Client: The target is a DUF3305 domain-containing protein from Thiotrichaceae: MEQQTSFPVSVILEKRPSSSQWADAYWTVIGLIVGESEADDNATNNDSGMTLLHSQNDIEQYRYAGLSVTLYKDECESYYHNLMSPKPGCYVITDKEDSEQPIPFKVSMSFDEAHSYQEGGKEIFAVDIPNELYLWIEAYVLDNYFPEKKRKRKLNDWKKGGGNIRV

The starting minibinder is: RRRYYDDVEGSFSAENGGSEAEVYLSERDDYVYVYIIFKDSNGRVYYYYFRTPSELRDSAIDLAKDIIEDLLSR

Consultant: All structures and binding changes here are predictions, not measurements.

Client: The first candidate has tyrosine in place of Phe38, which has no steady target contact, and arginine in place of Leu56, a loop residue grazing target Arg16. What is the binding consequence?

Consultant: Greatly enhanced predicted binding, so this becomes the baseline. Arg56 forms a salt bridge with target Glu14 and rests against Ile59, despite Arg16's nearby positive charge. Tyr38 makes no lasting contact, so the bridge is the likelier cause, though neither mutation is isolated.

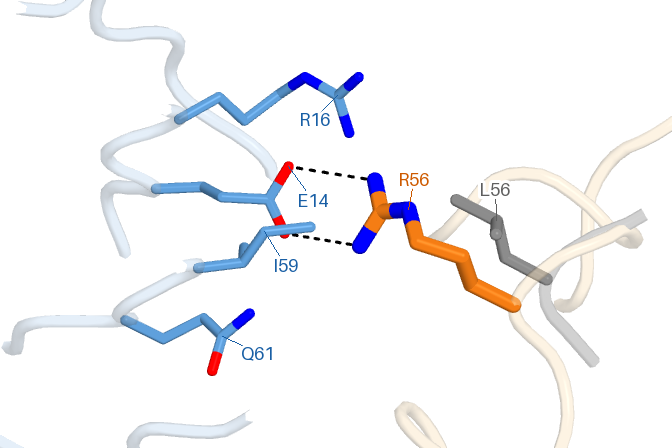
Arginine (orange) in place of Leu56 (gray), with target Glu14, Arg16 and Ile59 (blue). In every panel, a dashed line is a polar contact in that particular model; a bond that most other predictions lack is treated as absent in the text.

Client: Is glutamate in place of Tyr46 an upgrade? That fourth-strand ring lies against target Gly35 and Glu36.

Consultant: Yes, a predicted upgrade, and the new baseline. Glu46 touches target Ile33 and Glu36, hydrogen-bonds to Ser37 and pairs with Arg63, though it nears the target's negative Asp40. Binder Tyr38 and Asp40 also reach that target loop, which may settle better against a smaller side chain.

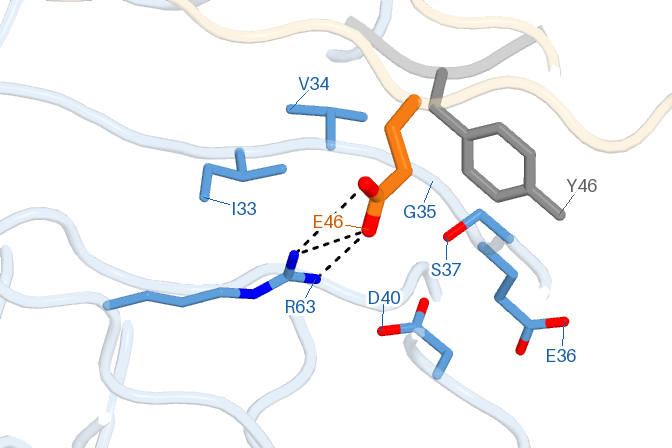
Glutamate in place of Tyr46, with target Ile33, Glu36, Ser37 and Arg63.

Client: Should leucine in place of Arg2 and arginine in place of Asn42 go into affinity maturation? Both occupy loops, Arg2 brushing target Asn131 and Asn42 hydrogen-bonding to target Glu38.

Consultant: Optional; predicted binding seems unaffected, and the baseline stays. Neither replacement holds a contact, suggesting the old ones are dispensable.

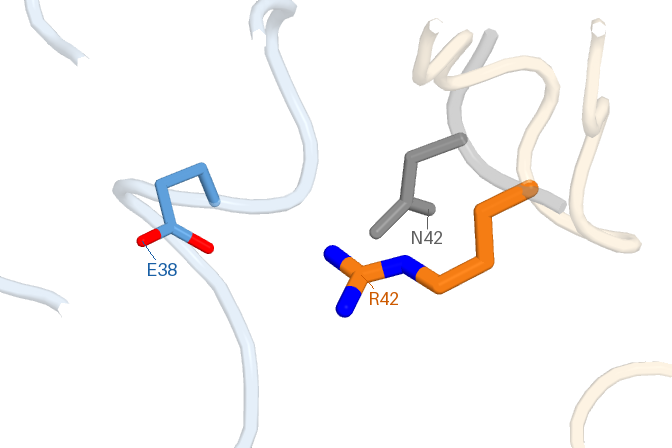
Arginine in place of Asn42, with target Glu38.

Client: Do leucine in place of Tyr4 and valine in place of Leu63 reduce affinity? Loop residue Tyr4 hydrogen-bonds to target Asp128's backbone; helix residue Leu63 meets target His54 and Gln61.

Consultant: No, computed affinity stays about level, and neither is kept. Leu4 loses contact, but Val63 retains both partners, so a smaller hydrophobic residue apparently suffices.

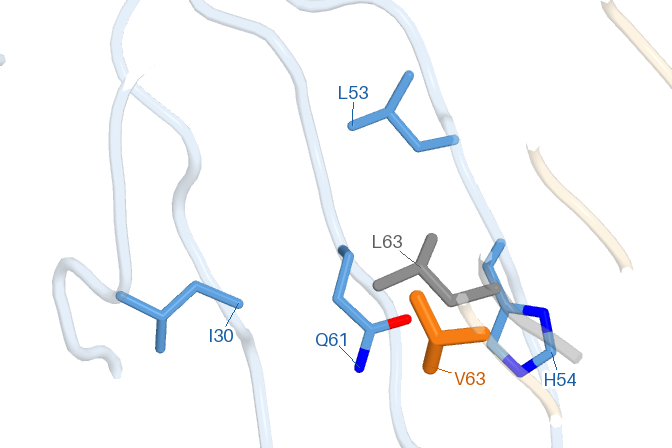
Valine in place of Leu63, with target His54 and Gln61.

Client: Phenylalanine in place of Tyr5, a loop residue without steady contact, and arginine in place of Tyr33, which skims target Asp128 from the third strand: good idea or bad?

Consultant: Neither, really. Modelled binding holds steady, as does the baseline. Phe5 stays unengaged. Arg33 forms a salt bridge with target Asp128, perhaps offset by binder Tyr35 losing its hydrogen bond to target Glu132.

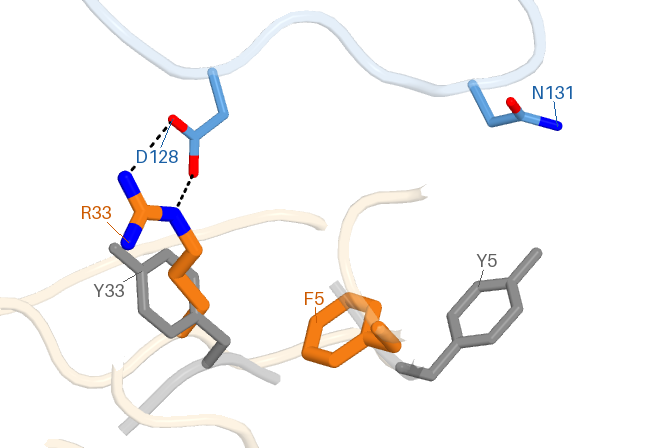
Arginine in place of Tyr33 and phenylalanine in place of Tyr5, with target Asp128 and Asn131.

Client: Briefly, glutamate in place of Arg1 and tyrosine in place of Arg44? Terminal Arg1 grazes target Asn131; fourth-strand Arg44 touches target Glu36 and Ser37 and pairs with Asp41.

Consultant: No clear predicted effect, so neither carries forward. Glu1 finds no partner. Tyr44 keeps target Glu36 and hydrogen-bonds to Ser37's backbone, possibly compensating for the lost salt bridge.

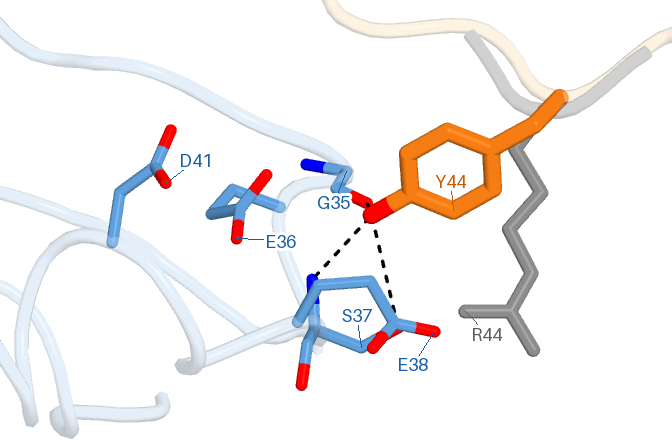
Tyrosine in place of Arg44, with target Glu36, Ser37 and Asp41.

Client: Summarise aspartate in place of Tyr33, beside target Asp128, with serine in place of Asp66, which hydrogen-bonds from the helix to target His54.

Consultant: Essentially unaltered predicted binding; the baseline stands. Asp33 brings a like charge near target Asp128. Ser66 keeps the bond to target His54 and adds one to Leu53's backbone, suggesting that position needs no charge.

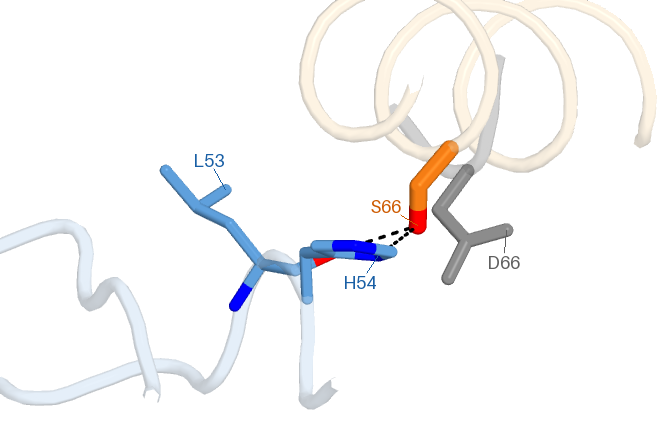
Serine in place of Asp66, with target Leu53 and His54.

Client: Is aspartate in place of Tyr47, with phenylalanine in place of Tyr48, an upgrade? On the fourth strand, Tyr47 pairs backbones with target Val34 and touches Glu132; Tyr48 covers target Ile33 and hydrogen-bonds to Arg63.

Consultant: No, a predicted sideways move, and not adopted. Asp47 sits near the negative target Glu132 but preserves the backbone bond, while Phe48 still covers Ile33. Strand pairing and ring packing probably matter more than either hydroxyl.

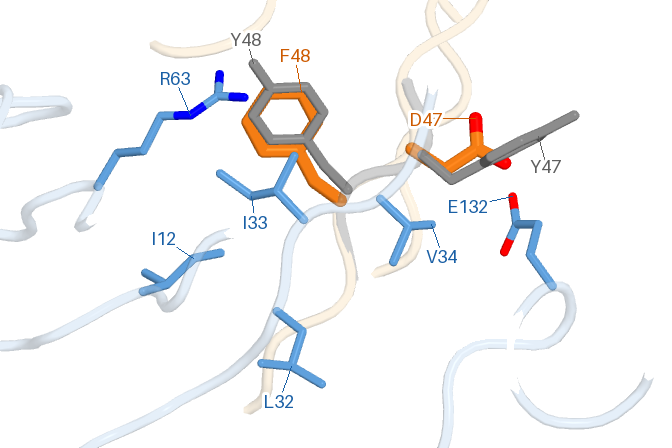
Aspartate in place of Tyr47 and phenylalanine in place of Tyr48, with target Ile33, Val34 and Glu132.

Client: Should histidine in place of Phe50 go into maturation? This fourth-strand ring nestles against target Ile12 and Ile30.

Consultant: No; it is predicted to undermine binding. His50 keeps only Ile30, and its smaller, polar ring probably suits this hydrophobic patch less well.

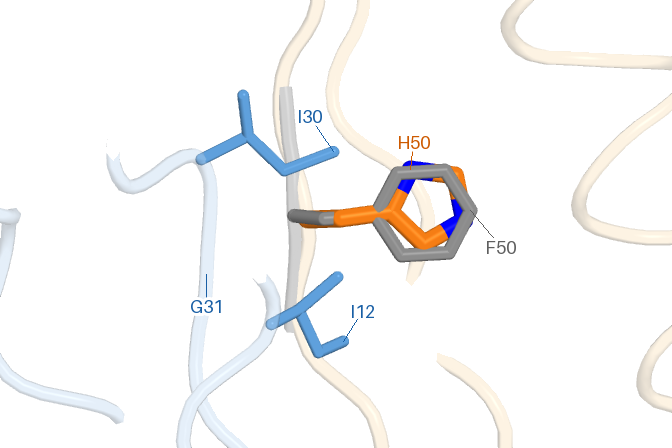
Histidine in place of Phe50, with target Ile12 and Ile30.

Client: Do asparagine in place of Glu46 and histidine in place of Tyr48 reduce affinity? Both current residues contact target Ile33 and Arg63.

Consultant: No, expected affinity is similar, and the baseline remains. Asn46 touches target Gly35 and keeps the Ser37 hydrogen bond; His48 still meets target Ile33. Neither bonds to Arg63, so that salt bridge looks inessential.

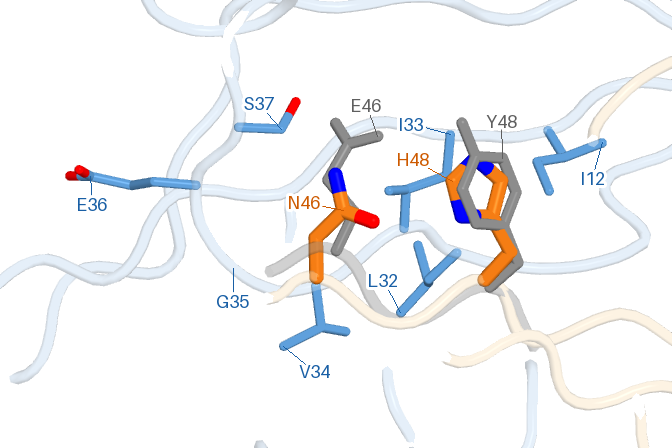
Asparagine in place of Glu46 and histidine in place of Tyr48, with target Ile33, Gly35 and Ser37.

Client: Serine in place of Tyr49 and leucine in place of Arg51: good idea or bad? These fourth-strand residues pair backbones with target Leu32 and Ile30 respectively, and Tyr49 also contacts target Pro130, Asn131 and Glu132.

Consultant: Bad idea; predicted binding drops sharply, and both are discarded. No reliable bound arrangement emerges, so contacts cannot show which mutation is responsible.

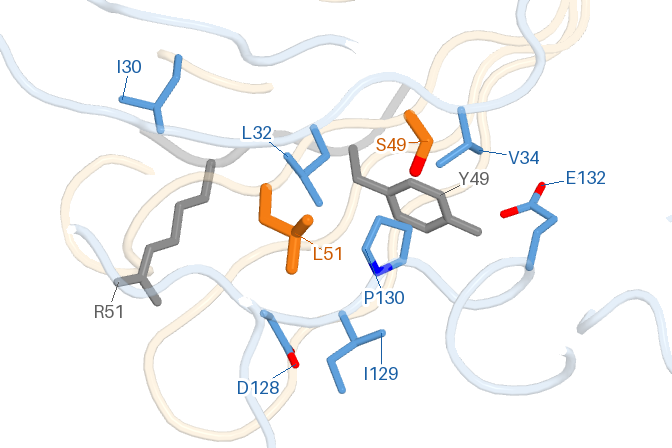
Serine in place of Tyr49 and leucine in place of Arg51, with target Ile30, Leu32, Asp128 and Pro130.

Client: Briefly, arginine in place of Lys39, a third-strand residue with no steady target partner?

Consultant: No predicted effect, presumably because arginine finds no partner either. Lysine stays.

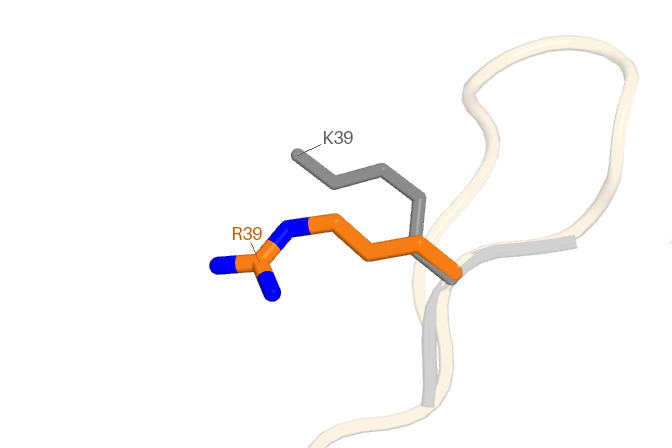
Arginine in place of Lys39, with no target residue close enough to draw.

Client: Summarise methionine in place of Arg51 with tyrosine in place of Leu63. Arg51 pairs with target Ile30, and Leu63 sits against target His54 and Gln61.

Consultant: Greatly reduced predicted binding, so the baseline stays. The binder cannot be placed with confidence. Tyrosine may crowd the helix contact, or losing arginine's charge near target Asp128 may hurt; this candidate cannot separate the two.

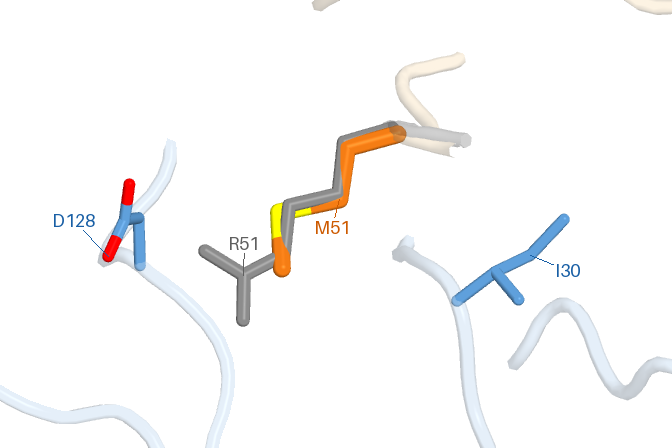
Methionine in place of Arg51, overlaid on the baseline pose, with target Ile30 and Asp128.

Client: Is tyrosine in place of Arg1, with glutamate in place of Leu63, an upgrade? Again, Arg1 only brushes target Asn131, while Leu63 meets target His54 and Gln61.

Consultant: No, a steep predicted downgrade, and not kept. There is no dependable pose, but since position 1 tolerates an earlier change, a charge at the packed position 63 is the likelier culprit.

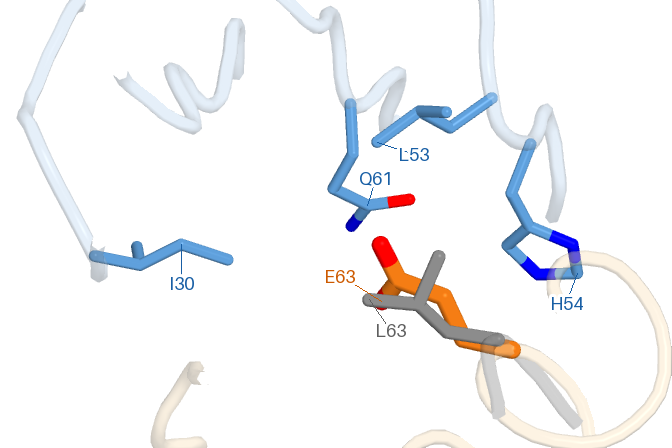
Glutamate in place of Leu63, overlaid on the baseline pose, with target Ile30, Leu53, His54 and Gln61.

Client: Should leucine in place of Glu46 and asparagine in place of Tyr49 go into maturation? Glu46 bonds to target Ser37 and Arg63, and Tyr49 to target Leu32, Asn131 and Glu132.

Consultant: Yes; together they boost predicted binding and form the new baseline. Leu46 rests on target Gly35. Asn49 keeps the backbone bond to target Leu32 and the contact with Pro130. Binder Arg74 gains a salt bridge with target Asp40, but several interactions vanish, so contacts don't readily explain the gain.

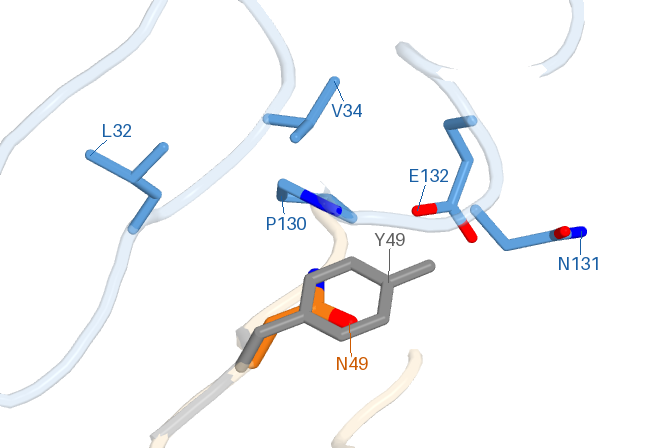
Asparagine in place of Tyr49, with target Leu32, Pro130 and Glu132.

Client: Does aspartate in place of Tyr48, which lies over target Ile33, reduce affinity?

Consultant: Yes, predicted affinity falls a long way, leaving no credible pose, so tyrosine stays. Phenylalanine and histidine are tolerated here, suggesting this hydrophobic surface accepts rings but not a short, charged side chain.

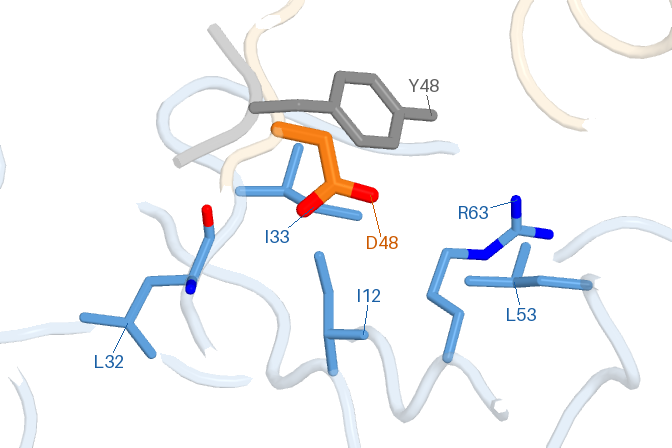
Aspartate in place of Tyr48, overlaid on the baseline pose, with target Ile12, Ile33 and Leu53.

Client: Which design is best overall?

Consultant: The one carrying Tyr38, Leu46, Asn49 and Arg56, confidently modelled and predicted to bind far better than the start: RRRYYDDVEGSFSAENGGSEAEVYLSERDDYVYVYIIYKDSNGRVLYYNFRTPSERRDSAIDLAKDIIEDLLSR

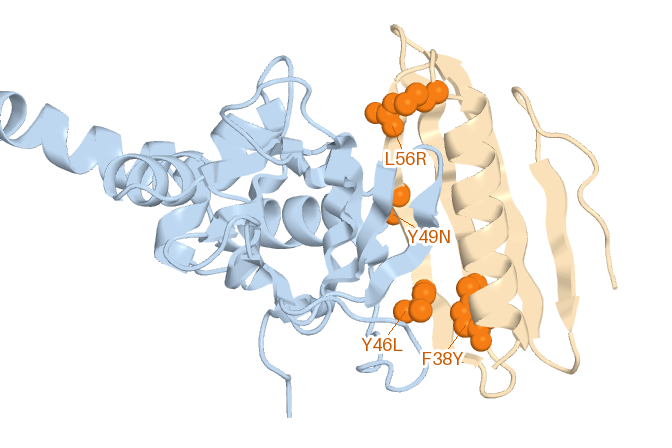
The final complex, with target pale blue, binder pale orange and mutated side chains as orange spheres.

Client: What does this target want from a binder?

Consultant: The predictions favor a strand whose positions 47, 49 and 51 pair backbones with target Val34, Leu32 and Ile30. Between them, they favor a ring at 48 over target Ile33 and phenylalanine at 50 against target Ile12 and Ile30. Alongside, the helix does well with leucine or valine at 63 and a hydrogen-bonding residue at 66 facing target His54. Arginine at 56, reaching target Glu14, and leucine at 46 with asparagine at 49 are favored too, though the evidence comes from paired mutations.

Avoid aspartate at 48 and histidine at 50. Less certainly, avoid glutamate or tyrosine at 63 and hydrophobic replacements for Arg51, which pairs with target Asp128 in the final model.